# Side-chain replacements in a nanobody designed against a bacterial cytidyltransferase-like protein

Target, a bacterial cytidyltransferase-like domain-containing protein: MAKALVFGTFDVLHEGHKFFLTKAKELADELIAVVALDEYVEMIKKKKPVEDQYQRMENVRKTGIANEVVLSDKEIGTYIIVKEKNPDVIAFGYDQSELAEDFINWIKDNNLNIKTAVIDPFHPEQYKSSLLSK

Starting nanobody (VHH): QVQLQESGGGLVEAGGSLRLSCLGSGLTSRLRAVGWFRQAPGKEREFVASIGWRTGSTNYADSVKGRFTISRDNAKNTVYLQMSSLKPEDTAVYYCAGGLPAFSVVWGQGTQVTVSS

The predicted pose of the binder on its target:
């Protein structure tokens, strides 16, 4: 069974997040969603997330899209969760280019055979504008 | 892969100053940010300050703004927390933390800071 994996913060889950998860699920038979730690968000985004990591995980679970939802690693080093889950493909959002570049370098350095994909952005305004112009 | 080691903790009188250091080793080019958290006995760990690894952009908790300064020395792979105007409520174990691209955090072992009245 093919497995896909995604990373995300998923703070205050919205239609863009659901679109991302859905498109990632289409790449495989199973989808694993890795949710960012509160401490990570605080260091990077300069504020606490609106919802804590456990609420953010539960919101992703409630969509019913991902087969498994886990927290990102608290352990020293590296893409340990990727090694543990052994996905066939990792999908990245259009806004995750730095993460994608780092992952690609990491798989090369470790001689791993994991495919990568980039998921197009969610454009509800473009979709709604088309409907309204009728 | 990335290892963090704190130093510089100790005993200091209220109103005094200390500088904490966080030395990074290994694949430090993969860090996105380095920050400091602290934990007093019986309390939850709390954010103190962070600095972007590439950007140098800083962020501070309200309780330490104007008293603490975070900085980075790229040549030494070291992040500093300069603490001034220390108060007894600053007493805690201070942890260095590194944000990694996989939304994960690497932690140092911690260094004790004790501020006497």

The site combines strand residues of the target (F7, G8), a helical stretch (E39, Y40, M43, I44), a loop (I76 to Y79) and an acidic helix (E98, D102). The binder's CDR3 reaches the strands and loop, while CDR1, CDR2 and framework residues meet the helices.

All structures and effects described here are computed, and none was measured experimentally. Numbering is sequential along each chain and follows no antibody scheme. Each variant is built on, and compared with, the current lead, which is initially the starting nanobody.

## A102V

Binder A102, in CDR3, rests against target F7 and Y79. With valine here, predicted binding is essentially unchanged. V102 keeps these partners and adds a backbone hydrogen bond to target S72, without evident benefit. Alanine is retained.

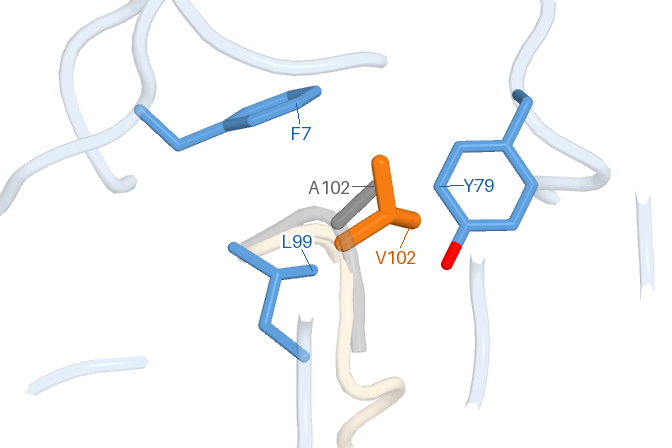
A102V beside target F7, Y79 and L99, with the old side chain in gray, the new one in orange and target residues in blue. Dashes in these pictures mark polar contacts in a single prediction; the text goes by what most predictions agree on, which may be fewer bonds.

## F103W

Binder F103, in CDR3, sits among target F7, G8, A36 and Y40, and its backbone hydrogen-bonds to target S72. Tryptophan weakens the modelled interaction. The variant cannot be placed reliably, so its contacts are unknown, but the indole may be too bulky for this pocket. Phenylalanine stays.

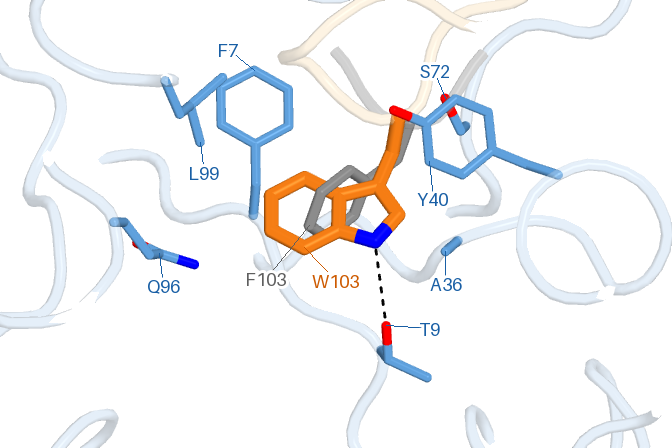
F103W with target F7, T9, A36, Y40, S72, Q96 and L99.

## R32G and S57R

In CDR1, binder R32 hydrogen-bonds to target Y40, contacts I44 and forms a salt bridge with E98. In CDR2, binder S57 hydrogen-bonds to target K46. The double replacement sharply reduces predicted binding and leaves no dependable model of the complex. Removing the arginine side chain at 32 or putting a positive charge near the target lysine could each be responsible. Neither replacement is kept.

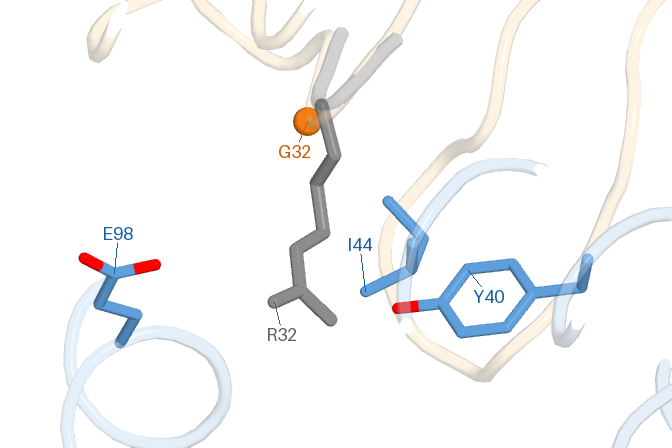
R32G with target Y40, I44 and E98.

## A102P

This variant returns to binder A102, next to the rings of target F7 and Y79. Proline improves predicted binding and enters the current lead. Its partners are the same as alanine's. Since valine's added bulk made no difference, the gain may come from proline holding CDR3 in a suitable shape.

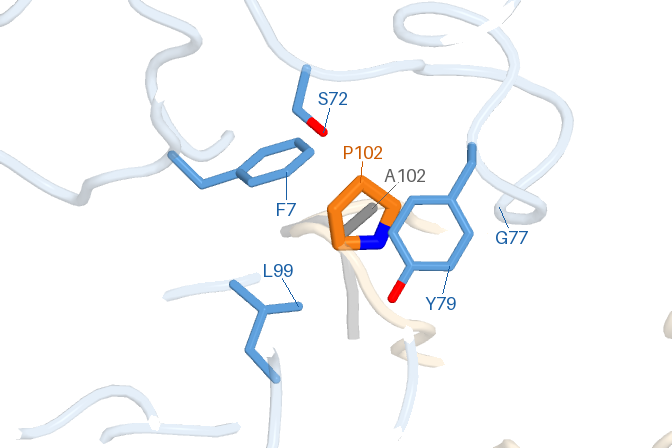
A102P with target F7, S72, G77, Y79 and L99.

## T58E

Binder T58, in CDR2, only grazes target K46. The modelled interaction is about as strong with glutamate. E58 remains peripheral and forms no salt bridge, suggesting that an opposite charge achieves little unless it is well placed. The current lead keeps threonine.

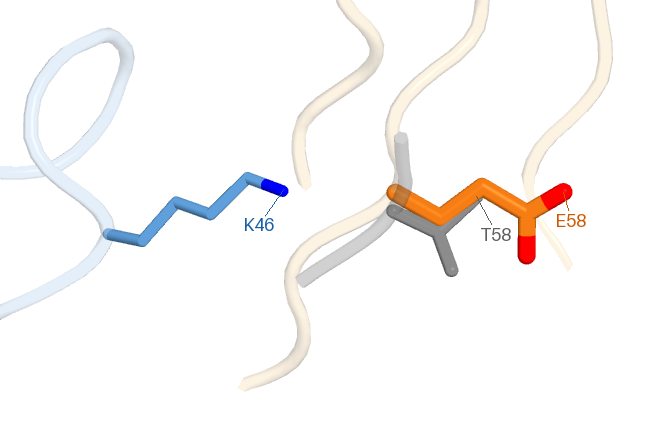
T58E near target K46.

## V105I

Binder V105, in CDR3, lies against target E39, Y40 and M43. The modelled interaction gets stronger with isoleucine, which is carried forward. I105 has the same partners, and its extra carbon probably fills the space along this helix better. Nearby, the backbone of binder P102 gains a hydrogen bond to target Y40 and binder F103 gains contact with target V35 and S72, although binder A33 loses target M43.

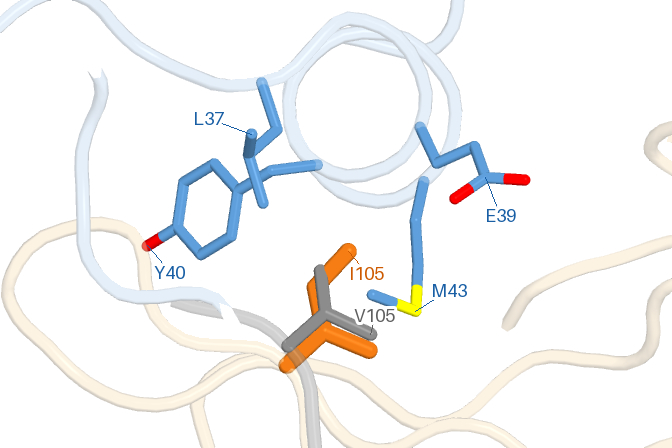
V105I with target L37, E39, Y40 and M43.

## I105F

Phenylalanine next replaces binder I105, the residue facing target E39, Y40 and M43. Predicted binding is reduced. The ring additionally reaches target L37, but the salt bridge from binder R32 to target E98 disappears, as do the contacts of binder A97 with target M43 and binder W107 with target E39. Despite some gains elsewhere, the larger side chain seems to disturb the surrounding fit. Isoleucine remains.

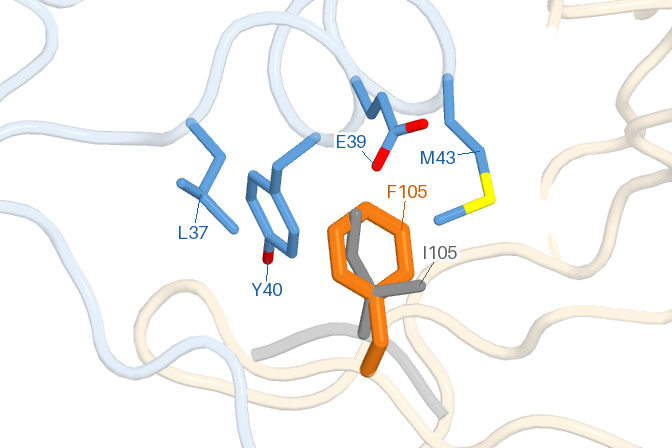
I105F with target L37, E39, Y40 and M43.

## G35N

Binder G35, in CDR1, has only marginal contact with target M43. Asparagine gives a weaker modelled interaction and is not adopted. N35 touches M43 and hydrogen-bonds to its backbone, but binder F37 and R45 shift from target E39 to E42, and binder R32 loses target I44. Making room for a side chain here apparently displaces the binder.

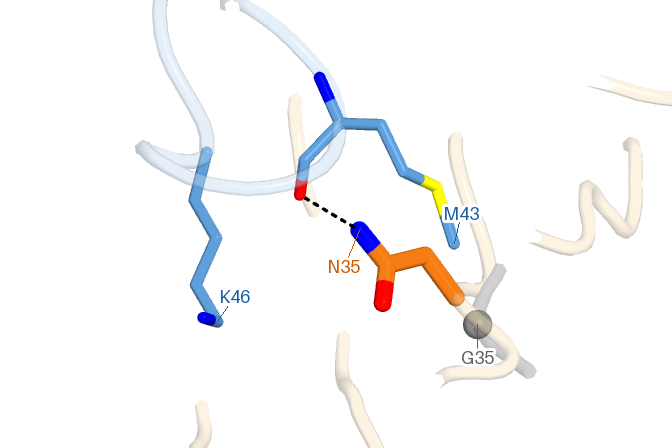
G35N with target M43 and K46, with the old binder superimposed on the new pose.

## R30S and I105E

Binder R30, in CDR1, lies only loosely against target T78, D102 and W106 in the current lead, while binder I105 contacts target E39, Y40 and M43. Together, the replacements reduce predicted binding, and both are dropped. S30 merely brushes target T78. E105 touches target L37 and Y40 and hydrogen-bonds to the Y40 backbone, but it loses M43 and brings its negative charge close to E39. Repulsion is a plausible cause, although R30S may contribute.

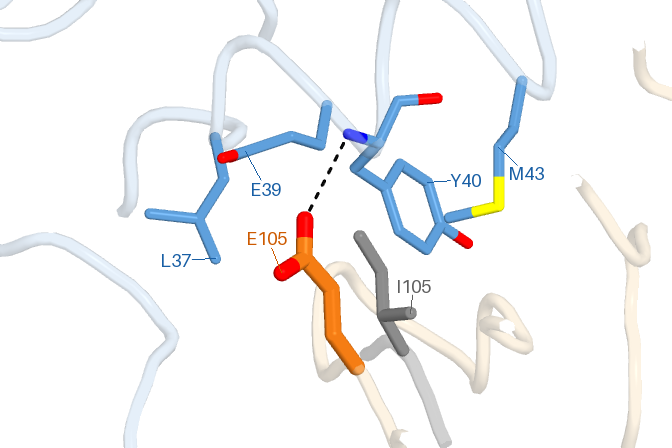
I105E with target L37, E39, Y40 and M43.

## A33V and G35P

Binder A33 and G35, both in CDR1, make slight contact with target M43, and A33 also with target I44. The modelled interaction becomes much weaker with this pair, which is discarded. No trustworthy pose emerges. Valine could crowd the target helix, or proline could distort the binder's strand, and the two effects cannot be separated.

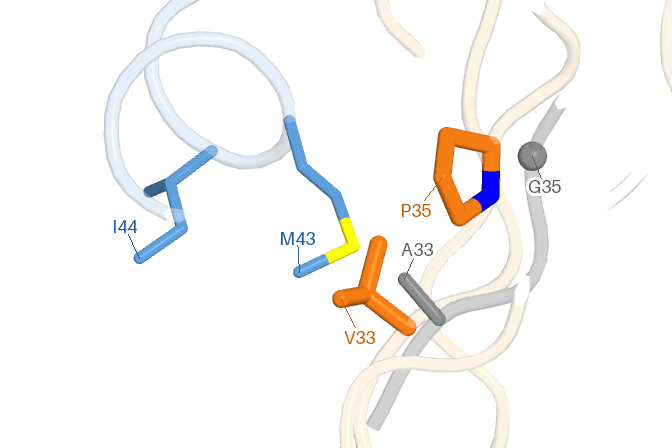
A33V and G35P with target M43 and I44.

## V34I

Binder V34, in CDR1, scarcely meets target M43. Isoleucine leaves predicted binding about where it was. I34 is equally remote, and binder A97 loses its contact with target M43. This side chain probably points mainly into the nanobody's core. Valine is kept.

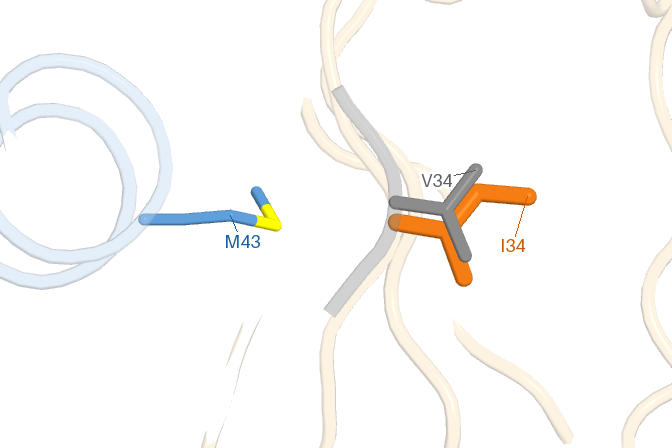
V34I near target M43.

## P101M

Binder P101, in CDR3, contacts target Y79 and D102. Predicted binding shows no clear change with methionine. M101 exchanges Y79 for target E98 and L99, and binder N59 and L100 gain hydrogen bonds to the target. The gains and losses may roughly cancel. Proline stays in the current lead.

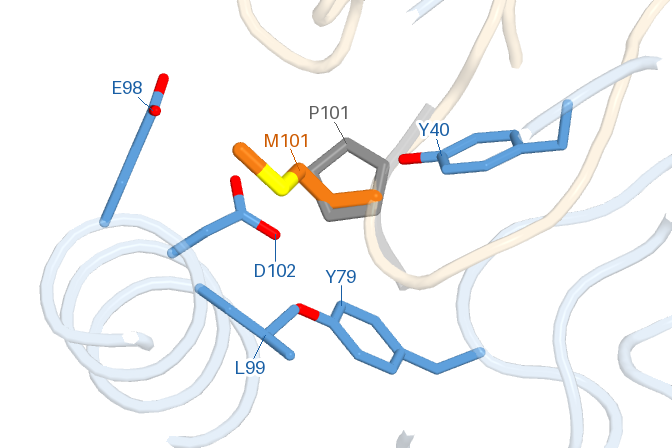
P101M with target Y40, Y79, E98, L99 and D102.

## G52I and G99V

Binder G52, in CDR2, has no consistent target contact, and binder G99, in CDR3, only skims target Y40, M43 and I44. Predicted binding is improved by the pair, and both join the current lead. I52 meets target I44, V99 settles against target Y40 and M43, and binder P101 gains a backbone-to-backbone hydrogen bond with target Y79. Binder R32 gives up target I44 and its salt bridge with E98. Better coverage of the hydrophobic helix face probably outweighs these losses, but neither replacement can be credited alone.

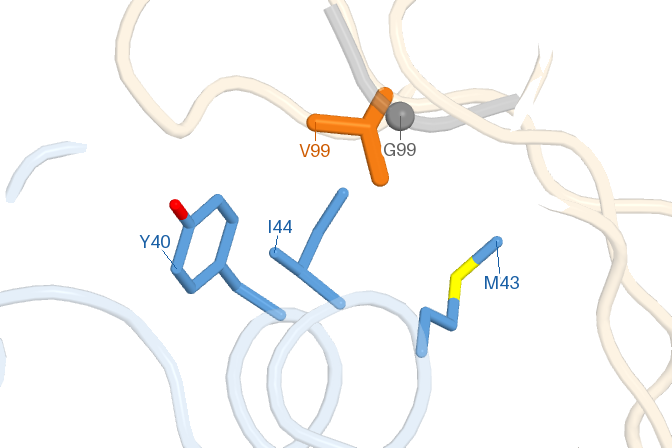
G99V with target Y40, M43 and I44.

## F103Y

Binder F103 now contacts target F7, G8, V34, V35, A36, Y40 and S72. Tyrosine strengthens the modelled interaction and is carried forward. Y103 keeps these contacts except S72 and adds a hydrogen bond to the backbone of target G8. The pocket appears to suit a single ring, with a polar partner available for a hydroxyl, better than tryptophan's wider double ring.

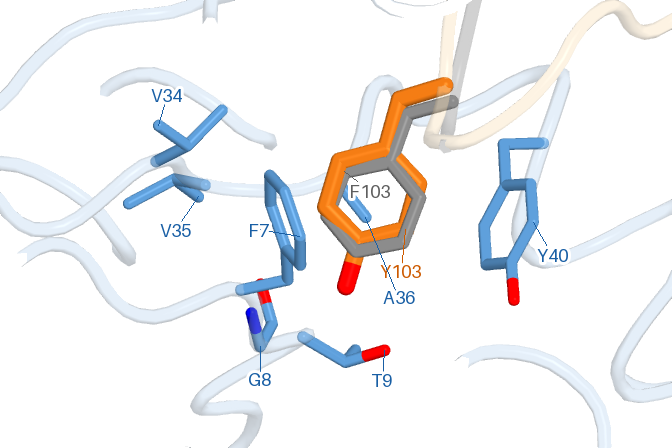
F103Y with target F7, G8, T9, V34, V35, A36 and Y40.

## R30A and P101N

In the current lead, binder R30 forms salt bridges with target D102 and D109 and leans on W106. Binder P101 contacts target T78 and Y79 and hydrogen-bonds to Y79 backbone to backbone. Predicted binding falls steeply with the two replacements, and neither is retained. A30 loses all of arginine's partners, keeping only a faint contact with target T78. N101 preserves the backbone bond, reaches target L99 and hydrogen-bonds to target D102, but binder P102 loses target I81 and binder A33 loses target I44. Either replacement could account for the decline.

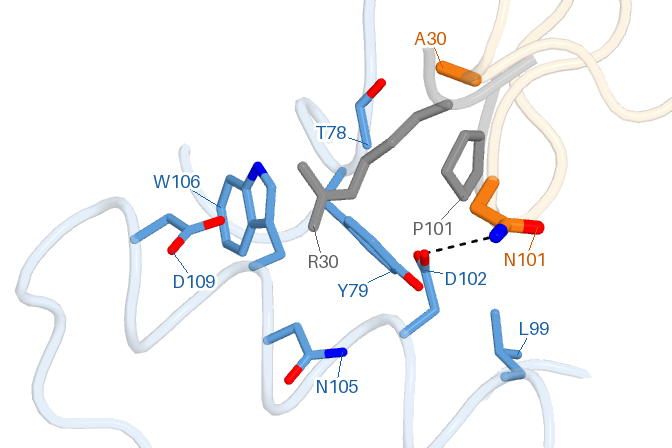
P101N and R30A with target T78, Y79, L99, D102, N105, W106 and D109.

## P101N

Here binder P101, against target T78 and Y79, is replaced while binder R30 stays. The modelled interaction is again much weaker, so P101N suffices for a large loss and the cost of R30A remains unresolved. N101 still hydrogen-bonds to target D102, but contacts with target T78, I81 and I44 are again lost, and binder R30 leaves target W106. Because methionine was tolerated in an earlier lead, partial burial of a polar amide may matter more than the loss of proline's rigidity. Proline is retained.

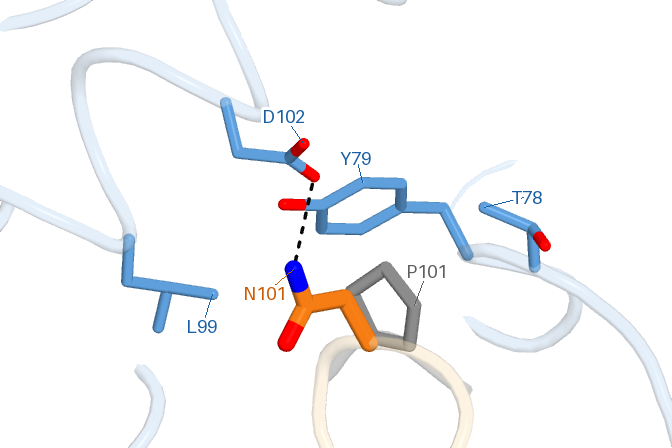
P101N with target T78, Y79, L99 and D102.

## Final design and what the target favors

The best design carries G52I, G99V, A102P, F103Y and V105I. Its interface is modelled with confidence, and predicted binding is much improved over the start.

Final sequence: QVQLQESGGGLVEAGGSLRLSCLGSGLTSRLRAVGWFRQAPGKEREFVASIIWRTGSTNYADSVKGRFTISRDNAKNTVYLQMSSLKPEDTAVYYCAGVLPPYSIVWGQGTQVTVSS

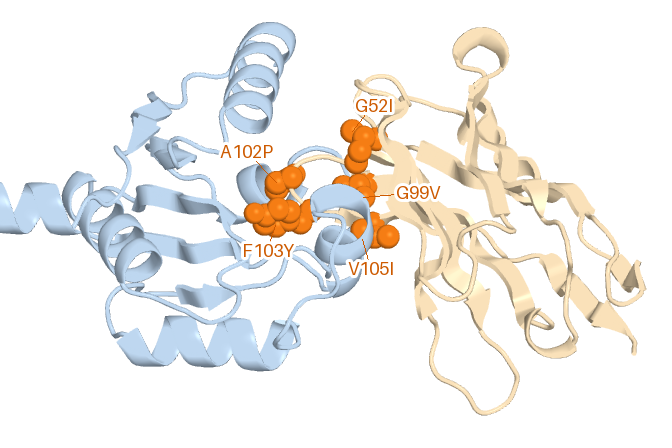
The final complex, with the target in pale blue, the binder in pale orange and side chains that differ from the start as orange spheres.

The predictions favor an interface carried mainly by CDR3. At binder position 103 they prefer tyrosine, whose ring fits between target F7 and Y40 while it hydrogen-bonds to the G8 backbone. Proline suits binder 102, against target F7 and Y79, and a nonpolar residue suits binder 101. The target helix bearing Y40, M43 and I44 favors branched aliphatic side chains: isoleucine at binder 105, and isoleucine at 52 with valine at 99, tested only as a pair. Binder R30, R32 and S57 supply polar contacts at the rim, although their individual value is not established.

The predictions disfavor oversized rings at binder 103 and 105, asparagine at 101, and replacing glycine with asparagine at 35. An acid at binder 105, beside target E39, and a base at binder 57, beside target K46, are also suspect, though each was tested only with another replacement. Overall, an added hydrogen bond appears useful in these models only when the surrounding nonpolar fit is preserved.